The target is the NIF system FeS cluster assembly NifU N-terminal domain-containing protein.

Target sequence: MYSPEVLDHFQAPRNVGEIADADAIGEVGNPISGNNIKLYLKIDDERITDARFRTFGCAASIAASSKLTEIIIGQTLEDAQQIQNDTVAEALGGLPPTKMHCSAMAADGVHTAVENYRKRQGLS

Starting minibinder sequence: PSEEEDELKEYLMDIGGFIKTKYQDDKSKNAKKILRKVKDTVNALIKNDFDKAGKIFKEILKLMQ

The two are predicted to dock like this:
């Protein structure tokens, strides 16, 4: 059974939406599973000041994306890049083994957003 | 609560997740009704009321036609 934290973040997800003038966007998905996340970040002085997401996915994907945003708001980009595939799952009180990929997708989302941000900074 | 019941509950909540994300930006009356019924289905599943959850889920499927 899903943990109380998963159920809470599924029923009342935090930070759902887009950021119109986002400093970074990370989009990750698996076309076979149908799950995806699009993560929007505001960044000031190498620190994430706001995060929002859109997702298409199962209950675990919604909960993982929601929890991810709570973890990363306030972090430096360096700290956000240290988020591991199981970090979000552990913060949610665990996920079933078959759903660990949802935690990995959330981690990939922030890694992709930060990577895209740094590429833009290198080109500007 | 058996392992099979917990797995079924998670499976139905996951279908609820896909439906929720499909209709979350749709402002129509039909989408709002679907989203309310997804919430009600999940609440029934949390309480192990599979008869109620099943009935509401069938209503969702009809609304998605």
């Amino acid at each position: 059974m899903y943990s109380p934290e998963v159920l809470d973040h599924f029923q009342a997800p935090r930070n759902v939406g887009e950021i119109a003038d986002a400093d970074a966007i990370g989009e990750v998905g698996n076309p076979i599973s149908g799950n995806n996340i699009k993560l929007y970040l505001k960044i000031d002085d190498e620190r994430i000041t706001d995060a929002r997401f859109r997702t298409f996915g199962c209950a675990a994907s919604i909960a993982a994306s929601s929890k991810l945003t709570e973890i990363i708001i306030g972090q430096t980009l360096e700290d956000a890049q240290q988020i591991q595939n199981d970090t979000v799952a552990e913060a949610l009180g665990g996920l079933p083994p078959t759903k660990m990929h949802c935690s990995a997708m959330a981690a990939d989302g922030v890694h992709t957003a930060v990577e895209n941000y740094r590429k833009r900074q290198g080109l500007s | 609560p058996s392992e099979e019941e917990d797995e079924l509950k998670e499976y139905l909540m996951d279908i609820g997740g896909f439906i929720k994300t499909k209709y979350q930006d749709d402002k129509s009356k039909n989408a709002k009704k679907i989203l309310r019924k997804v919430k009600d289905t999940v609440n029934a599943l949390i309480k192990n009321d599979f008869d109620k959850a099943g009935k509401i889920f069938k209503e969702i499927l009809k609304l998605m036609q």

All structures and effects on binding described here are computed predictions, not measurements.

## Mutant 1: D6I+I46M

Predicted affinity after D6I+I46M stands below that of the starting design, which is kept. In the binder's first helix, Asp6 touches the target's Met1, while Ile6 finds no lasting partner. In its second helix, Met46 meets target Leu7 as Ile46 does. Either change could be responsible.

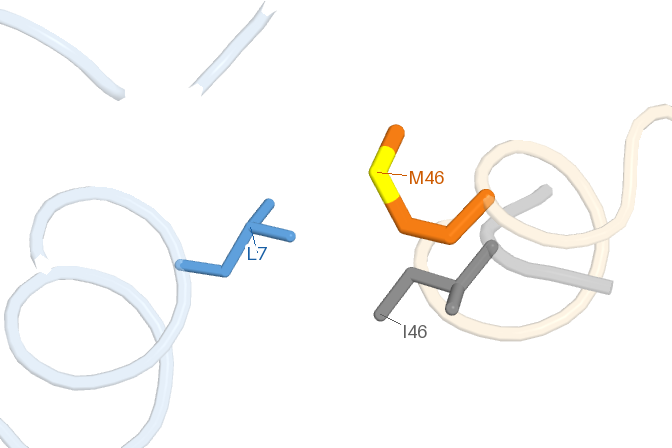
I46M is shown beside target Leu7, with the old side chain gray, the new one orange and the target residue blue. Dashes in these pictures mark polar contacts in a single prediction; some don't hold up in repeat predictions, and the text doesn't count them.

## Mutant 2: K39D

When K39D is introduced, the modelled complex is tighter, and the change is carried forward. Lys39, in the binder's second helix, only grazes target Gln11, whereas Asp39 hydrogen-bonds to it. A carboxylate is a good acceptor for a glutamine amide, which plausibly explains the gain.

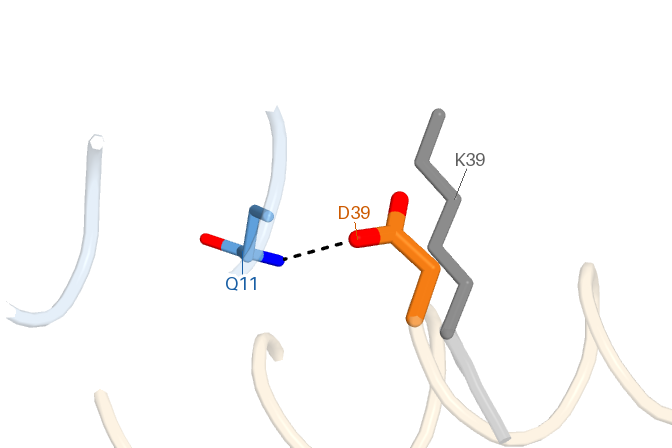
K39D is shown with target Gln11.

## Mutant 3: G17M+Q24F

G17M+Q24F brings a large drop in predicted affinity from the best design so far and is discarded. In the binder's first helix, Gly17 lies close to target Phe10, Gly57, Cys58, Ala59 and Ile62. Met17 presses against target Tyr2, Phe10 and Ala59, while binder Met13 loses much of its packing, suggesting crowding. Binder Phe24 trades Gln24's hydrogen bond to the target's Thr55 backbone for nonpolar contacts, so it may share the blame.

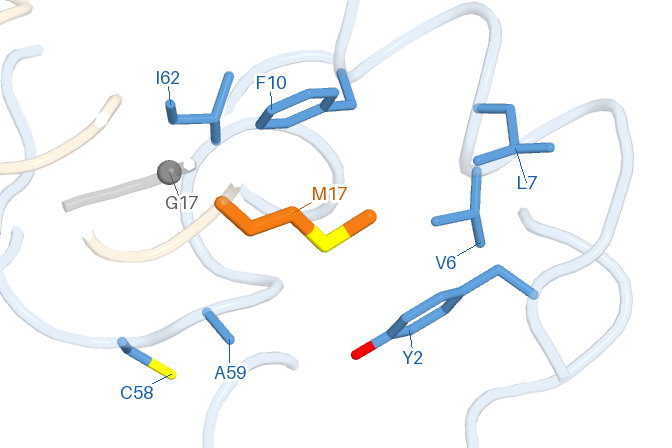
G17M is shown among target residues including Tyr2, Phe10, Ala59 and Ile62.

## Mutant 4: F18Q

The F18Q mutant is predicted to bind less strongly than the best design so far, so Phe18 stays. This ring in the binder's first helix rests against target Phe56, Gly57 and Cys58. Glutamine keeps the backbone-to-backbone hydrogen bond with Gly57 but loses the packing, so the ring itself probably matters.

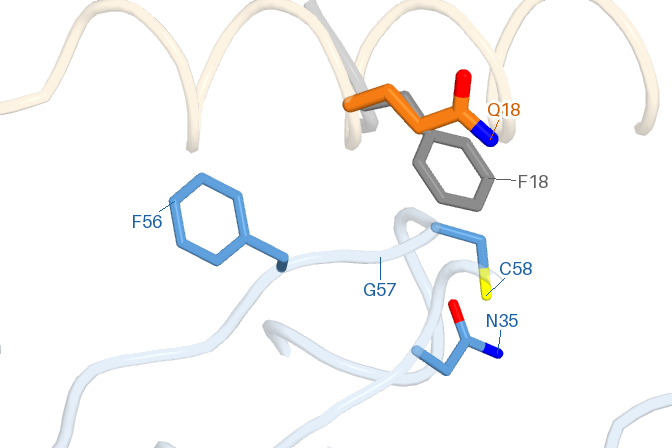
F18Q is shown with target Asn35, Phe56, Gly57 and Cys58.

## Mutant 5: M13W+D14R

Computed affinity after M13W+D14R stands far below that of the best design so far, and neither change is kept. In the binder's first helix, Met13 nestles among target Tyr2, Leu7, Phe10 and Ala59, while Asp14 forms a salt bridge with target Lys99. Tryptophan adds bulk and arginine could repel that lysine, but the mutant cannot be placed reliably on the target, so its contacts are unknown.

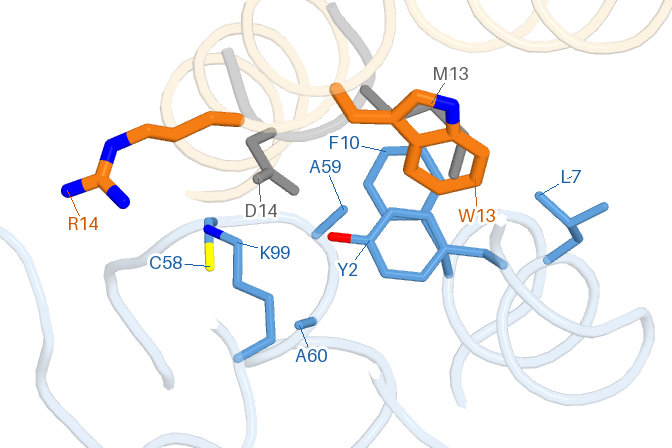
M13W+D14R is shown with target residues including Tyr2, Phe10, Cys58 and Lys99.

## Mutant 6: D6L

With D6L, the predicted complex is about as tight as before, and Asp6 stays. Binder Leu6 loses touch with target Met1, so that contact seems dispensable. This casts some suspicion on I46M in the first mutant, although leucine and isoleucine need not behave alike in a helix.

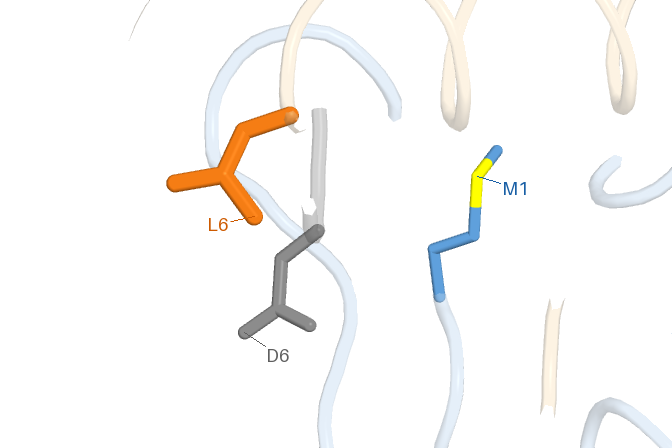
D6L is shown with target Met1.

## Mutant 7: D6Y+I46Y

D6Y+I46Y sends predicted affinity down and is set aside. Binder Tyr6 still touches target Met1, and binder Tyr46 keeps the contact with target Leu7 while adding a hydrogen bond to the target's Tyr2 backbone. Elsewhere, binder Lys20 loses its bond to the target's Gln11 backbone. These contacts do not clearly explain the decline, and a new hydrogen bond guarantees nothing.

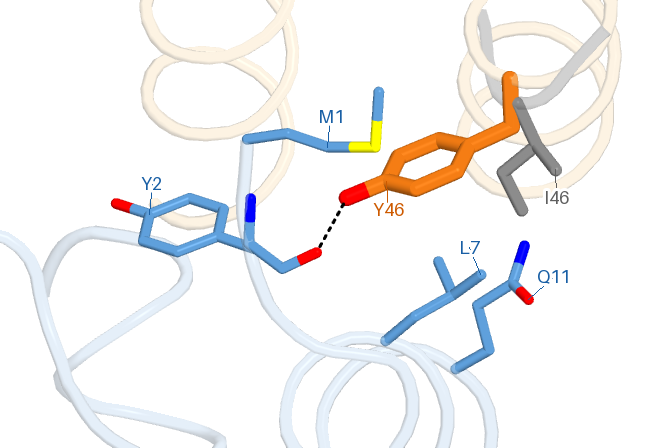
I46Y is shown with target Met1, Tyr2, Leu7 and Gln11.

## Mutant 8: K9A+N43D

The K9A+N43D mutant is expected to bind more strongly than the best design so far, and both changes join K39D. In the binder's first helix, Ala9 retains little of Lys9's contact with target Met1. In its second, Asp43 hydrogen-bonds to target Gln11 as Asn43 does, while binder Val38 and Leu45 now reach target Phe10 and Met1, respectively. A charged acceptor may strengthen the bond, and alanine may steady its helix, but neither change is tested alone.

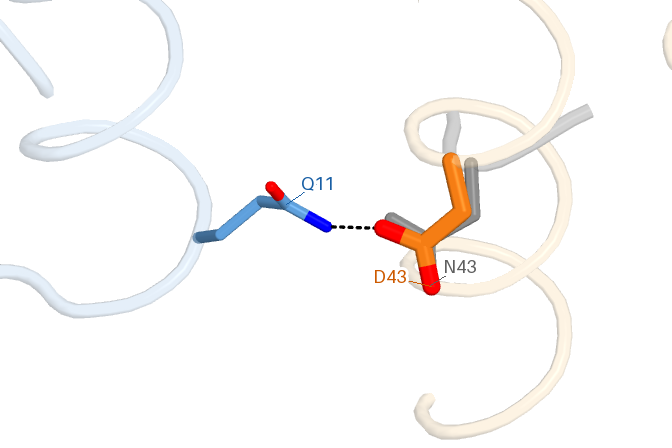
N43D is shown with target Gln11.

## Mutant 9: D14W+V38W

Predicted affinity after D14W+V38W falls far below that of the best design so far, and the pair is dropped. Beforehand, binder Asp14 touches target Cys58 and pairs with Lys99, while Val38, in the binder's second helix, meets target Phe10. No trustworthy arrangement emerges for the mutant complex, leaving lost charge and excess bulk as possible causes.

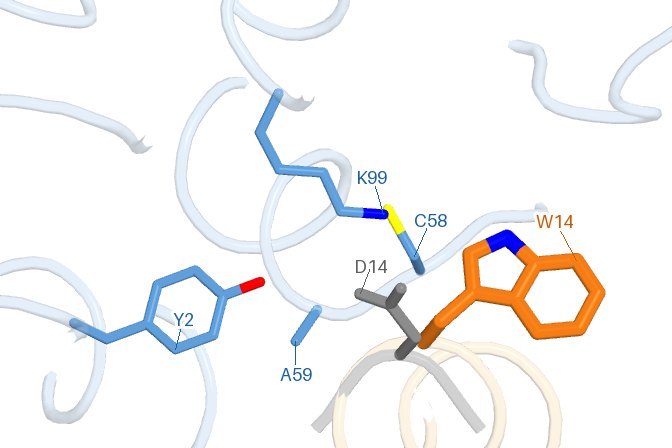
D14W is shown with target Tyr2, Cys58, Ala59 and Lys99.

## Mutant 10: F18K

When F18K is introduced, the modelled complex is weaker, so Phe18 again stays. Binder Lys18 preserves the backbone hydrogen bond and packing with target Gly57 but gives up Phe56 and Cys58. As with glutamine, a flexible polar side chain appears to cover this surface less well than a flat ring.

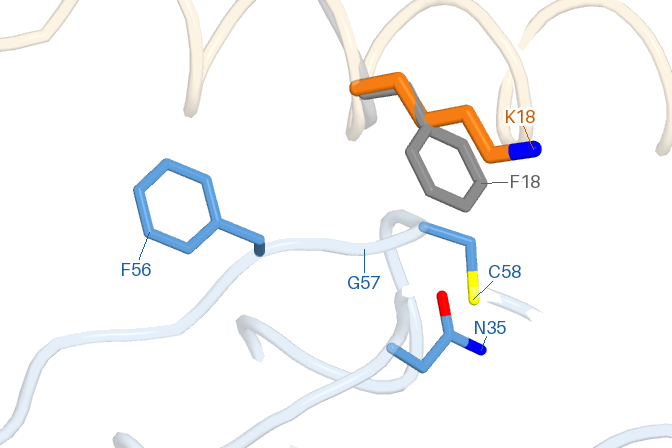
F18K is shown with target Asn35, Phe56, Gly57 and Cys58.

## Mutant 11: T21L

T21L lowers predicted affinity sharply and is rejected. Thr21, in the binder's first helix, fits against target Thr55, Phe56 and Ile62. Leucine keeps these partners and adds Gly57, yet binder Phe18 and Lys20 lose their hydrogen bonds to the backbones of target Gly57 and Phe10, respectively. The larger side chain probably pushes its neighbours out of position, a cost its own contacts conceal.

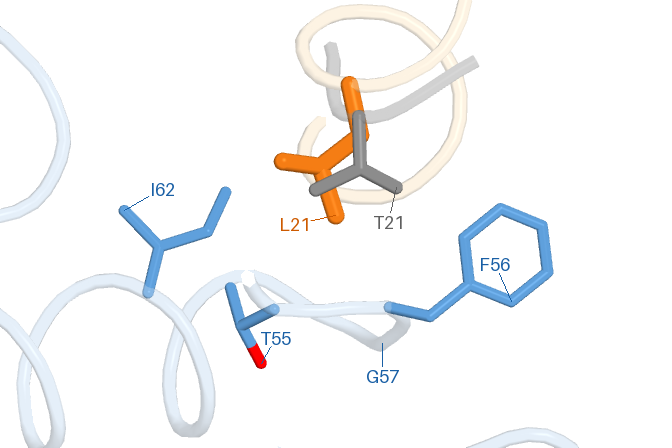
T21L is shown with target Thr55, Phe56, Gly57 and Ile62.

## Mutant 12: E10D

The E10D mutant is predicted to bind about as strongly as the best design so far, which is retained. By now Glu10, in the binder's first helix, only brushes target Tyr2 and Pro96, and the shorter aspartate makes no persistent contact. There is apparently little to lose here.

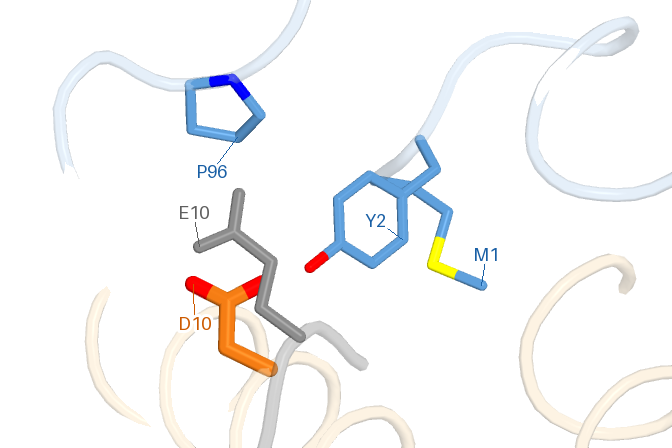
E10D is shown with target Met1, Tyr2 and Pro96.

## Mutant 13: M13W

Computed affinity after M13W stands far below that of the best design so far, and the change is discarded. Binder Trp13 meets the same target residues as Met13: Tyr2, Leu7, Phe10 and Ala59. However, binder Lys20, Val42 and Leu45 lose contact with target Pro13, Gln11 and Met1, respectively, suggesting that the broad double ring shifts how the binder sits. Tryptophan is thus costly even without D14R.

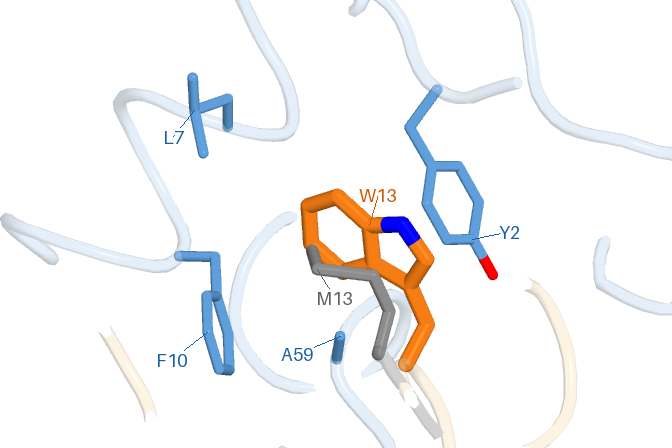
M13W is shown with target Tyr2, Leu7, Phe10 and Ala59.

## Mutant 14: L45P

With L45P, the predicted complex is much weaker, so Leu45 stays. Proline gives up the leucine's contact with target Met1, and binder Asp39 and Val42 lose interactions with target Gln11. Lacking the backbone amide hydrogen that helices rely on, proline likely distorts the binder's second helix, which carries all these binder residues.

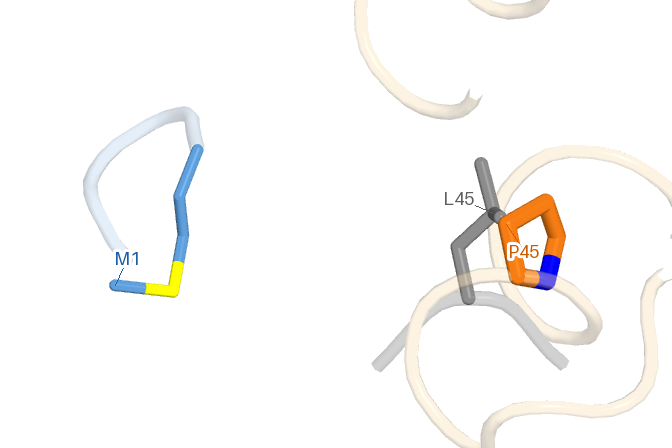
L45P is shown with target Met1.

## Mutant 15: A9D+K20I

A9D+K20I takes predicted affinity a long way down and is not kept. Lys20, in the binder's first helix, hydrogen-bonds to the backbone of target Phe10 and Gln11. Ile20 lies against target Phe10 and Ile62, but its side chain cannot donate such bonds. That loss is a plausible cause, though binder Asp9, now against target Met1, may contribute.

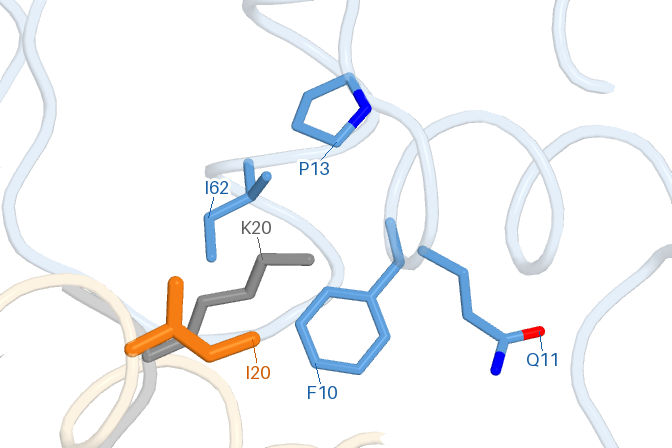
K20I is shown with target Phe10, Gln11, Pro13 and Ile62.

## Mutant 16: M13Y

The M13Y mutant is expected to bind more strongly than the best design so far, and the change is carried forward. Binder Tyr13 keeps methionine's contacts with target Tyr2, Leu7 and Ala59, lets go of Phe10, and gains a backbone-to-backbone hydrogen bond with Ala59. That bond does not involve the tyrosine hydroxyl. The single ring may instead seat the main chain favorably in a way the broader tryptophan cannot.

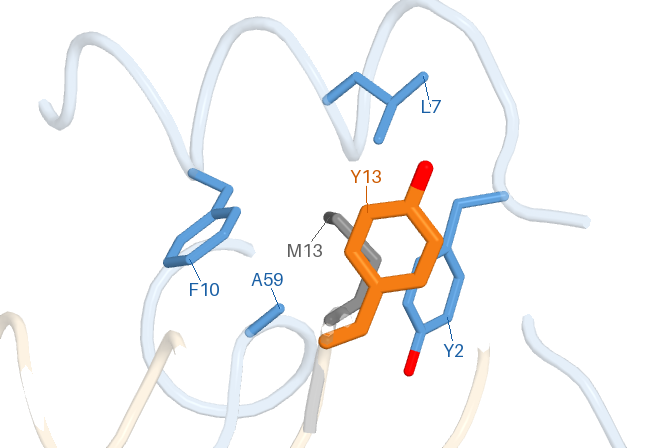
M13Y is shown with target Tyr2, Leu7, Phe10 and Ala59.

## Mutant 17: G17A

Predicted affinity after G17A stands below that of the best design so far, so Gly17 stays. Binder Ala17 makes fuller contact with target Phe10, Cys58 and Ala59, but binder Tyr13 and Phe18 lose their backbone hydrogen bonds to target Ala59 and Gly57, respectively. Even a methyl group seems to hold the main chains apart, consistent with the crowding suspected for Met17.

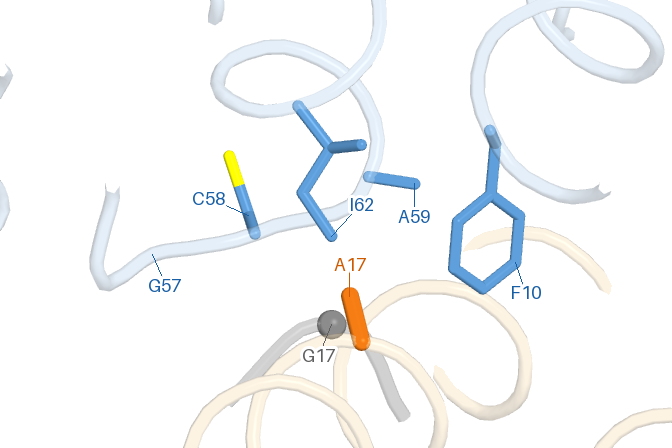
G17A is shown with target Phe10, Gly57, Cys58, Ala59 and Ile62.

## What the predictions favor

The best design overall carries K9A+M13Y+K39D+N43D and is predicted to bind far more strongly than the starting design, with a confidently modelled interface.

Final sequence: PSEEEDELAEYLYDIGGFIKTKYQDDKSKNAKKILRKVDDTVDALIKNDFDKAGKIFKEILKLMQ

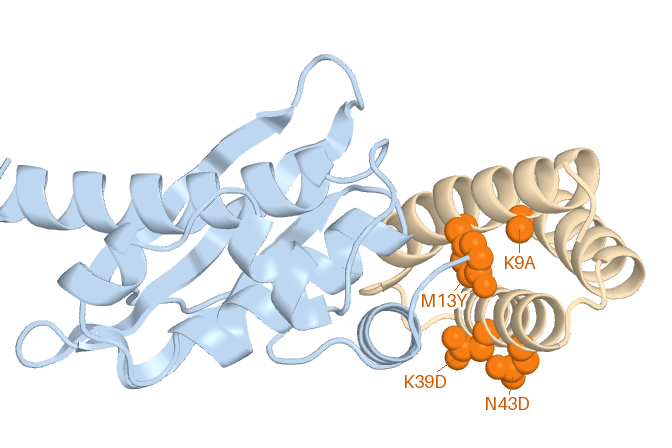
The whole final complex is shown with the target pale blue, the binder pale orange and the side chains that differ from the start as orange spheres.

The predictions favor a binder whose first helix lies close enough to bond with the backbone of target Gly57 and Ala59. On the binder, that means tyrosine at position 13, glycine at 17, and phenylalanine at 18 to cover target Phe56 through Cys58. Binder Lys20 supplies hydrogen bonds to the target's backbone, and the compact Thr21 fits beside target Ile62. Binder Asp14 and Asp25 form salt bridges with target Lys99 and Arg54, respectively, although neither is tested alone.

On the binder's second helix, the predictions favor hydrogen-bond acceptors near target Gln11: aspartate at 39 and, less certainly, at 43. Its nonpolar Val42 and Ile46 cover the target's Leu7, Phe10 and Gln11. Back on the first helix, binder positions 6 and 10 tolerate the single changes tried.

The predictions disfavor tryptophan at binder position 13, added bulk at 17 or 21, flexible polar side chains at 18, and proline at 45. Replacing binder Asp14, Lys20 or Ile46 also looks risky, though only paired changes support this. Above all, they disfavor extra packing that comes at the cost of hydrogen bonds to the target's backbone.